Student: The target is an HTH marR-type domain-containing protein from Sphingomonadaceae: MIDVVVRLPRKAVENTLLSAVTDNKEIDRRRLGEAKALLTGRLKLTACFIGVRFSDPSFNMILQLYVAAREGRQITVSQLSSLSGSSSTTALRHIEHLEALGYICREADRGDRRRANVAMLPPLSAAVDQWLDLQMAASRLGR

The starting minibinder is: SMKEATLKGMKEVASASIEEAEKLLKDLYETIDRKEEEGDYKTSLQLLFMYHYRETVYLERKKNQ

A model of the two together, with the target as the first chain:
């Protein structure tokens, strides 16, 4: 079956992204800011948005891991579960799925053996970087 | 590729009527759920991130109504 024929503004979107990028530190700052804005905007969506529902423990957890990593903070399994917006059982299941995909791993906490930290692995970090770049372009396209 | 599919989907939501855009989002969300139920977590996760691009386009359009 042929895919939907859509005229993509690919060159305009790509050129906009490239023109906004000047160095690695600025790119990282913009990615971090976008991740934080998405987390904040999620709280407002449930209050303002009618007809579209969204439940995404993995999405919430991935953004939280990304922000923590970029801010140099460790995040435990318990903390990540609390931030997922779902039950502990659901959150743990999604953590197991992300581990199985090779996107995260659990590490013993160096300061407290009773806790396990969650680390974002390079394949996920790279995917989220790319996703945030396109996410910023999506905001511009919708205007 | 995933980038090409993402740009295509964003344009589709940008050019559709608001009602059509809402239907596209709901259909994609249902597909995401189905892939998770089938145990295809990689596809489900990829589609979920693609869903967020489309949702962002849709929400910006709704603000301008």
């Amino acid at each position: 079956m042929i895919d939907v024929v859509v005229r993509l503004p690919r060159k305009a979107v790509e050129n906009t992204l490239l023109s906004a990028v000047t160095d690695n530190k600025e790119i990282d700052r913009r990615r971090l800011g976008e991740a934080k804005a998405l987390l904040t905007g999620r709280l407002k969506l449930t209050a303002c948005f009618i007809g579209v529902r969204f439940s995404d423990p993995s999405f919430n957890m991935i953004l939280q891991l990304y922000v923590a990593a970029r801010e140099g903070r460790q995040i435990t399994v318990s903390q990540l579960s609390s931030l997922s917006g779902s039950s502990s059982t659901t959150a743990l299941r999604h953590i197991e799925h992300l581990e199985a995909l090779g996107y995260i791993c659990r590490e013993a906490d160096r300061g407290d053996r009773r806790r396990a930290n969650v680390a974002m692995l390079p394949p996920l970090s790279a995917a989220v970087d790319q996703w945030l770049d396109l996410q910023m372009a999506a905001s511009r396209l919708g205007r | 590729s995933m980038k090409e599919a993402t740009l295509k989907g964003m344009k589709e939501v940008a050019s559709a009527s608001i009602e059509e855009a809402e239907k596209l989002l709901k259909d994609l969300y249902e597909t995401i759920d189905r892939k998770e139920e089938e145990g295809d977590y990689k596809t489900s996760l990829q589609l979920l991130f693609m869903y967020h691009y489309r949702e962002t386009v849709y929400l910006e359009r709704k603000k301008n109504q």

Tutor: Every structure and binding outcome here is a computer prediction, with nothing measured in a laboratory.

Student: In the first trial, does the binder's Tyr53 to Arg variant bind less well than the starting design?

Tutor: Yes, it is predicted to bind less well. Tyr53, on the binder's third helix, rests against the target's Trp131, Leu134 and Gln135. With arginine, no reliable bound arrangement emerges. A charged side chain probably suits this largely nonpolar patch poorly, and the starting design remains the running best.

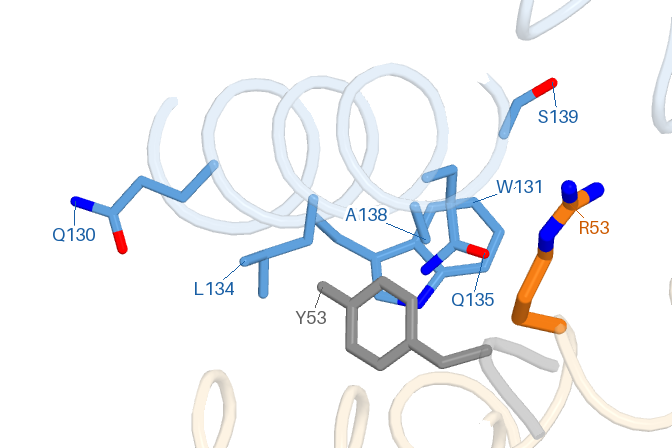
Tyr53 to Arg, with the old side chain gray, the new one orange, and target residues including Trp131, Leu134 and Gln135 blue. Only one of the repeated predictions is pictured each time, with dashes for its possible hydrogen bonds; the text counts only contacts that most of the models share.

Student: Tell me what His52 to Leu does to affinity for the target.

Tutor: It lowers the predicted affinity, so histidine stays. His52 hydrogen-bonds to the target's Asp56 and touches its Arg42 and Phe59. The variant cannot be placed with confidence, but leucine's side chain cannot form that hydrogen bond, which may explain the decline.

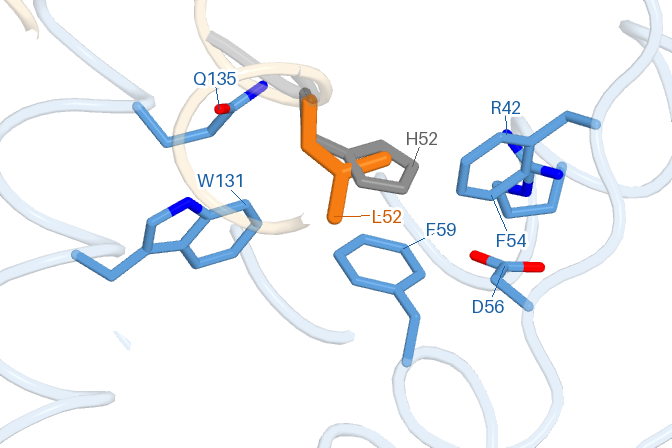
His52 to Leu, overlaid on the earlier pose, near target Arg42, Asp56 and Phe59.

Student: Suppose I drop the variant combining Lys3 to Trp and His52 to Val. Would I miss a better binder?

Tutor: No, drop it; modelled binding declines, and the binder's position becomes uncertain. Lys3 only grazes the target's Gln130 and Leu134, while valine, like leucine, cannot replace histidine's bond to target Asp56. That makes position 52 the likelier culprit, though this trial does not separate the mutations.

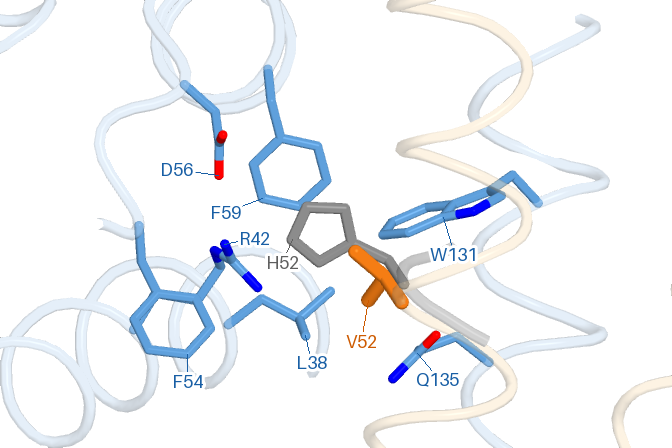
His52 to Val, with target Arg42, Asp56 and Phe59.

Student: Is Phe49 to Asn, together with Arg61 to Thr, an upgrade?

Tutor: No, a predicted downgrade, so neither is kept. The binder's Phe49 nestles among the target's Phe59, Ile62 and Trp131, and Arg61 makes a backbone hydrogen bond with target Gly142. The variant has no dependable pose. A small polar asparagine seems a poor match for that hydrophobic cluster, but either mutation could contribute.

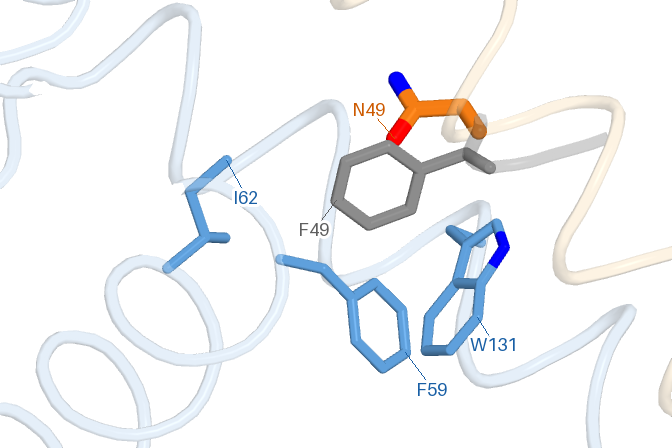
Phe49 to Asn, overlaid on the earlier pose, beside target Phe59, Ile62 and Trp131.

Student: I'm curious whether Lys8 to Leu leaves the target bound more firmly than the running best does.

Tutor: No, just as firmly, by the prediction. Position 8 lies on the binder's first helix, and neither side chain makes lasting contact with the target. Removing the charge apparently matters little there, and lysine stays.

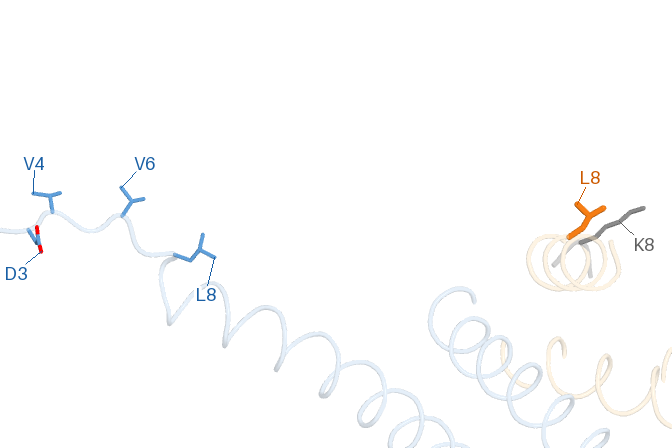
Lys8 to Leu, with target Asp3, Val4, Val6 and Leu8.

Student: Does the variant with Lys8 to Glu and Glu12 to Arg bind less well than the running best?

Tutor: No, it is expected to bind about as well, and is not adopted. Neither position steadily touches the target before or after its charge reversal. Elsewhere, target Arg42 loses its contact with binder His52 and its salt bridge with binder Glu55, which now meets target Leu45. This suggests the salt bridge is dispensable.

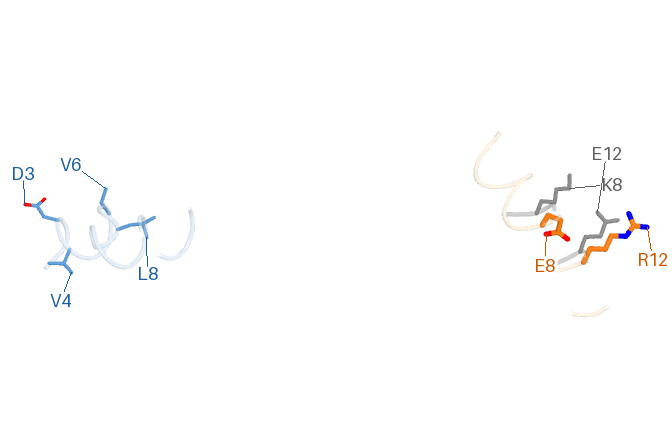
Lys8 to Glu and Glu12 to Arg, with target Asp3, Val4, Val6 and Leu8.

Student: Tell me what Thr6 to Ser does to affinity.

Tutor: It raises the computed affinity, and Ser6 joins the running best. On the first helix, threonine only brushes target Leu134, whereas serine settles against it. The binder's Met10 also reaches Leu134, although its Val57 loses contact with target Gly142. Removing threonine's methyl group may let the helix fit more closely.

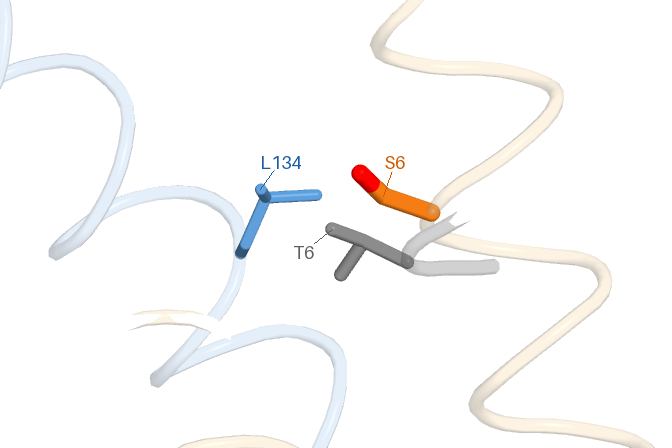
Thr6 to Ser, beside target Leu134.

Student: If I drop Tyr51 to Phe from the panel, do I miss a better binder?

Tutor: No, drop it; predicted binding falls sharply. In the running best, Tyr51 on the third helix only skims target Val52, yet removing its hydroxyl leaves no trustworthy pose. So light a contact does not explain so large a loss.

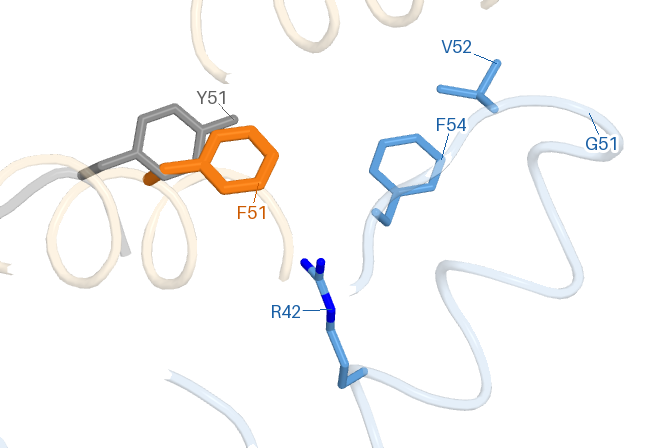
Tyr51 to Phe, with target Arg42, Gly51, Val52 and Phe54.

Student: Is Phe49 to Ile an upgrade?

Tutor: No, a large predicted downgrade, so phenylalanine stays. Binder Phe49 presses against the target's Ile62 and Trp131, with a backbone hydrogen bond to the latter. The isoleucine variant finds no convincing placement. Being hydrophobic seems insufficient here, perhaps because a shorter, branched side chain cannot fill the space of a flat ring.

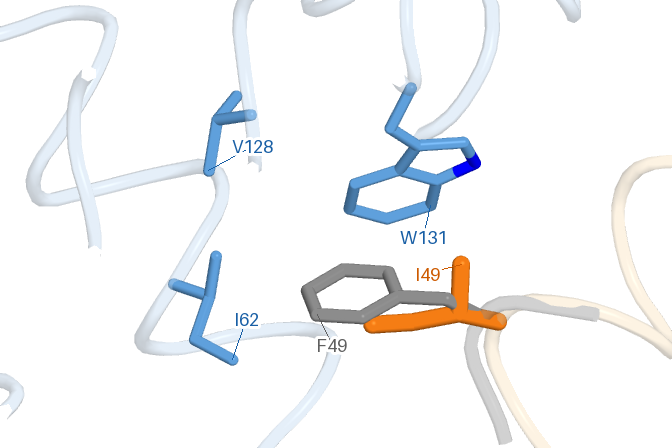
Phe49 to Ile, among target Ile62, Val128 and Trp131.

Student: I'd appreciate your insight on whether Tyr58 to Arg with Lys62 to Glu holds the target more firmly.

Tutor: No, far less firmly in the prediction, and both are discarded. Tyr58 and Lys62, late in the third helix, lie against the target's own Phe49. A ring and lysine's long hydrocarbon stem plausibly cover it better than their replacements do, but the new pose is uncertain and neither mutation is tested alone.

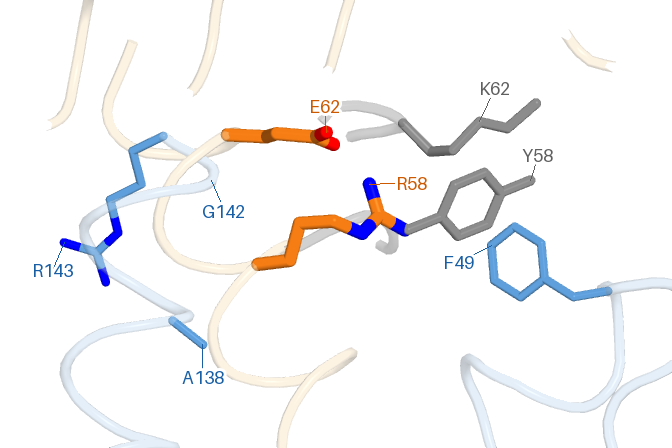
Tyr58 to Arg and Lys62 to Glu, overlaid on the earlier pose, with target Phe49, Gly142 and Arg143.

Student: Does the binder's Phe49 to Tyr variant bind less well than the running best?

Tutor: Yes, much less well as modelled, so Phe49 is retained. Tyrosine keeps the ring that meets target Ile62 and Trp131, yet no reliable complex results. Its added hydroxyl may lack room or a polar partner. Together with isoleucine, it points to a site selective for both shape and polarity.

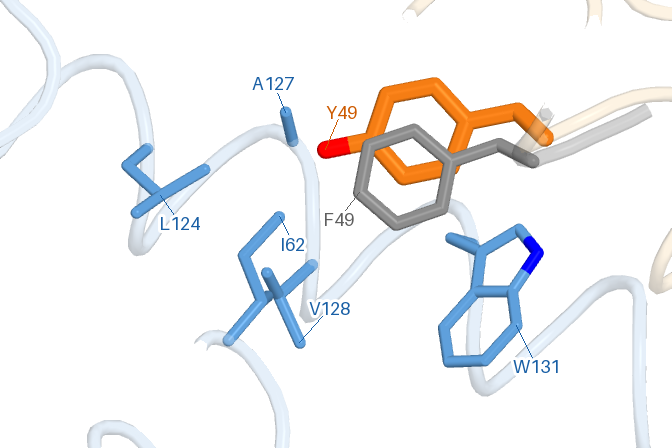
Phe49 to Tyr, with target Ile62, Leu124, Val128 and Trp131.

Student: Tell me what Met2 to Tyr plus Arg61 to Met does to affinity.

Tutor: The pair raises predicted affinity, and both enter the running best. Met2 has no stable target contact, while Tyr2 lies against target Leu134. Arg61 leans on target Gly142, and Met61 makes a backbone-to-backbone hydrogen bond with it, as arginine does in the starting design. Extra nonpolar contact or a better-seated helix end could help, but neither mutation can be credited alone.

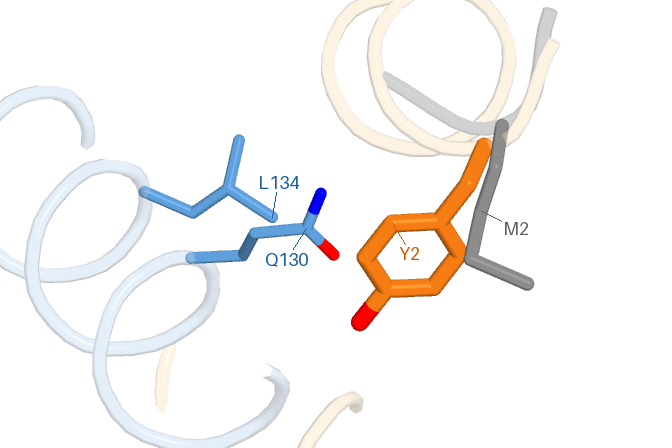
Met2 to Tyr, with the old binder overlaid on the new pose, near target Gln130 and Leu134.

Student: Would dropping Leu59 to Ile mean missing a better binder?

Tutor: No, it is predicted to bind about the same, so leucine stays. This third-helix position trades a glancing contact with target Leu45 for similarly faint ones with target Leu43 and Thr46. It seems peripheral enough to accept either shape.

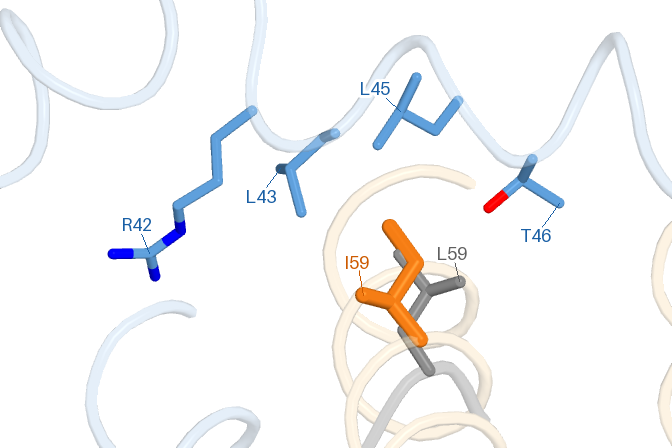
Leu59 to Ile, near target Leu43, Leu45 and Thr46.

Student: Is Tyr53 to Leu an upgrade?

Tutor: Yes, a predicted upgrade, and it is carried forward. Leucine keeps tyrosine's contacts with the target's Trp131, Leu134 and Gln135. Binder Leu7 now meets Leu134 in place of Ser6 and Met10, and binder Tyr29 gains contact with target Arg53. A compact nonpolar side chain may fit this patch better than bulky tyrosine or charged arginine.

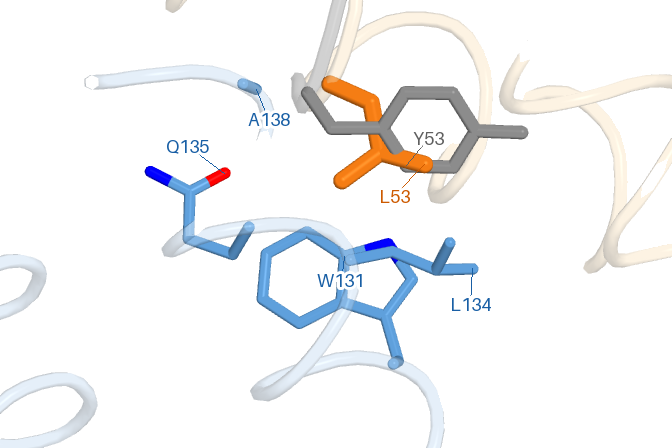
Tyr53 to Leu, against target Trp131, Leu134 and Gln135.

Student: I'm curious whether Met61 to Asp leaves the target bound more firmly.

Tutor: No, far less firmly as computed, so methionine stays. Met61 touches target Gly142 and bonds to its backbone, whereas aspartate merely grazes target Leu141. The binder shifts, and its Leu7, Val57 and Glu60 lose their respective contacts with target Leu134, Ala138 and Gly142. A short, charged side chain probably sits poorly against this end of the target helix.

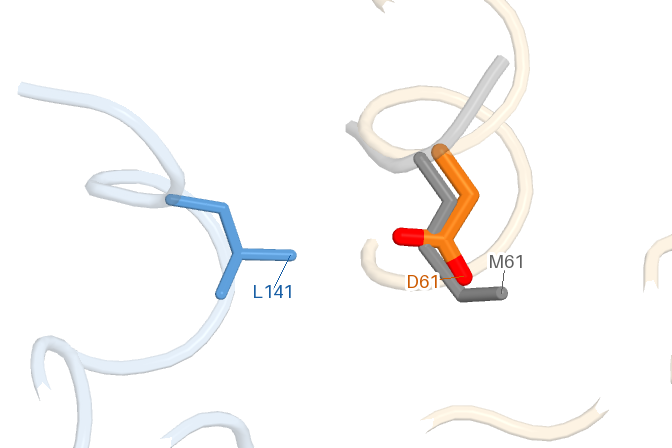
Met61 to Asp, with the old binder overlaid on the new pose, near target Leu141.

Student: Does the Leu53 to Pro variant bind less well than the running best?

Tutor: Yes, predicted binding is weaker, and leucine is kept. Proline still touches target Trp131 but loses Leu134 and Gln135. Hydrogen bonds from binder His52 to target Asp56 and from binder Asn64 to target Gly142 also vanish, as does the packing of binder Thr56 against Gln135. Proline lacks a backbone amide hydrogen and likely distorts the third helix.

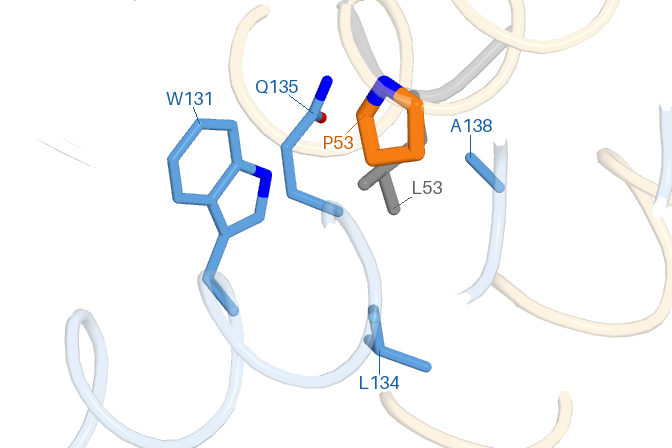
Leu53 to Pro, with target Trp131, Leu134 and Gln135.

Student: Tell me what Thr56 to Tyr does to affinity.

Tutor: It greatly lowers the expected affinity, so threonine stays. Thr56 hydrogen-bonds to target Gln135 and fits against it, Ala138 and Ser139. Tyrosine loses the bond and the Ala138 contact, while binder Glu60 parts from Ser139. Binder Glu55 gains a salt bridge to target Arg42, and binder Leu59 meets target Leu45, but these do not compensate. The ring is probably too bulky here.

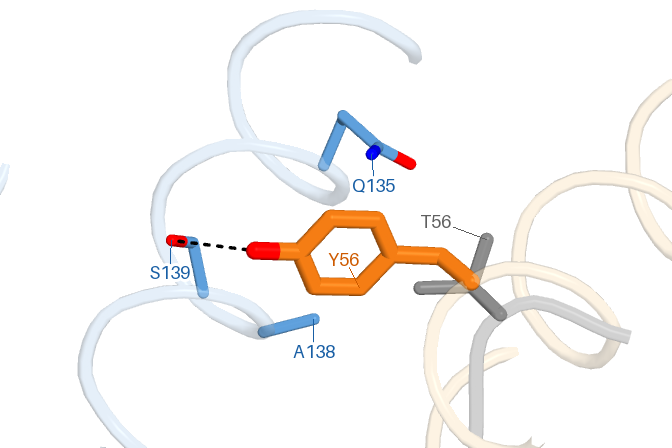
Thr56 to Tyr, beside target Gln135, Ala138 and Ser139.

Student: Which design is best overall?

Tutor: The one carrying Met2 to Tyr, Thr6 to Ser, Tyr53 to Leu and Arg61 to Met. It is predicted to bind far better than the start, with a confidently modelled interface: SYKEASLKGMKEVASASIEEAEKLLKDLYETIDRKEEEGDYKTSLQLLFMYHLRETVYLEMKKNQ

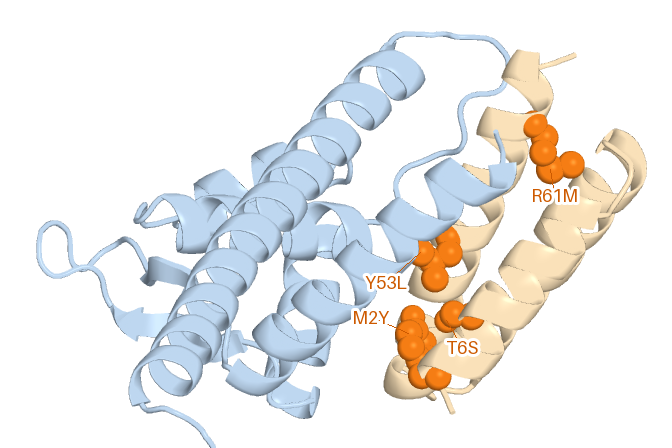
The final complex, with the target pale blue, the binder pale orange and the side chains that differ from the start as orange spheres.

Student: What does this target want from a binder?

Tutor: The predictions favor an interface carried mainly by the binder's third helix. They prefer phenylalanine at 49 against target Phe59, Ile62 and Trp131, and leucine at 53 against target Trp131, Leu134 and Gln135. Around that nonpolar core, they favor histidine at 52 bonding to target Asp56 and a small threonine at 56 bonding to target Gln135. Serine at 6 helps, as does the pairing of tyrosine at 2 with methionine at 61.

They also favor keeping the binder's Tyr51 and its Tyr58 and Lys62 pair. They disfavor isoleucine or tyrosine at 49, aliphatic replacements at 52, arginine or proline at 53, a bulky ring at 56 and aspartate at 61. The mutations tried at 8, 12 and 59 make little predicted difference.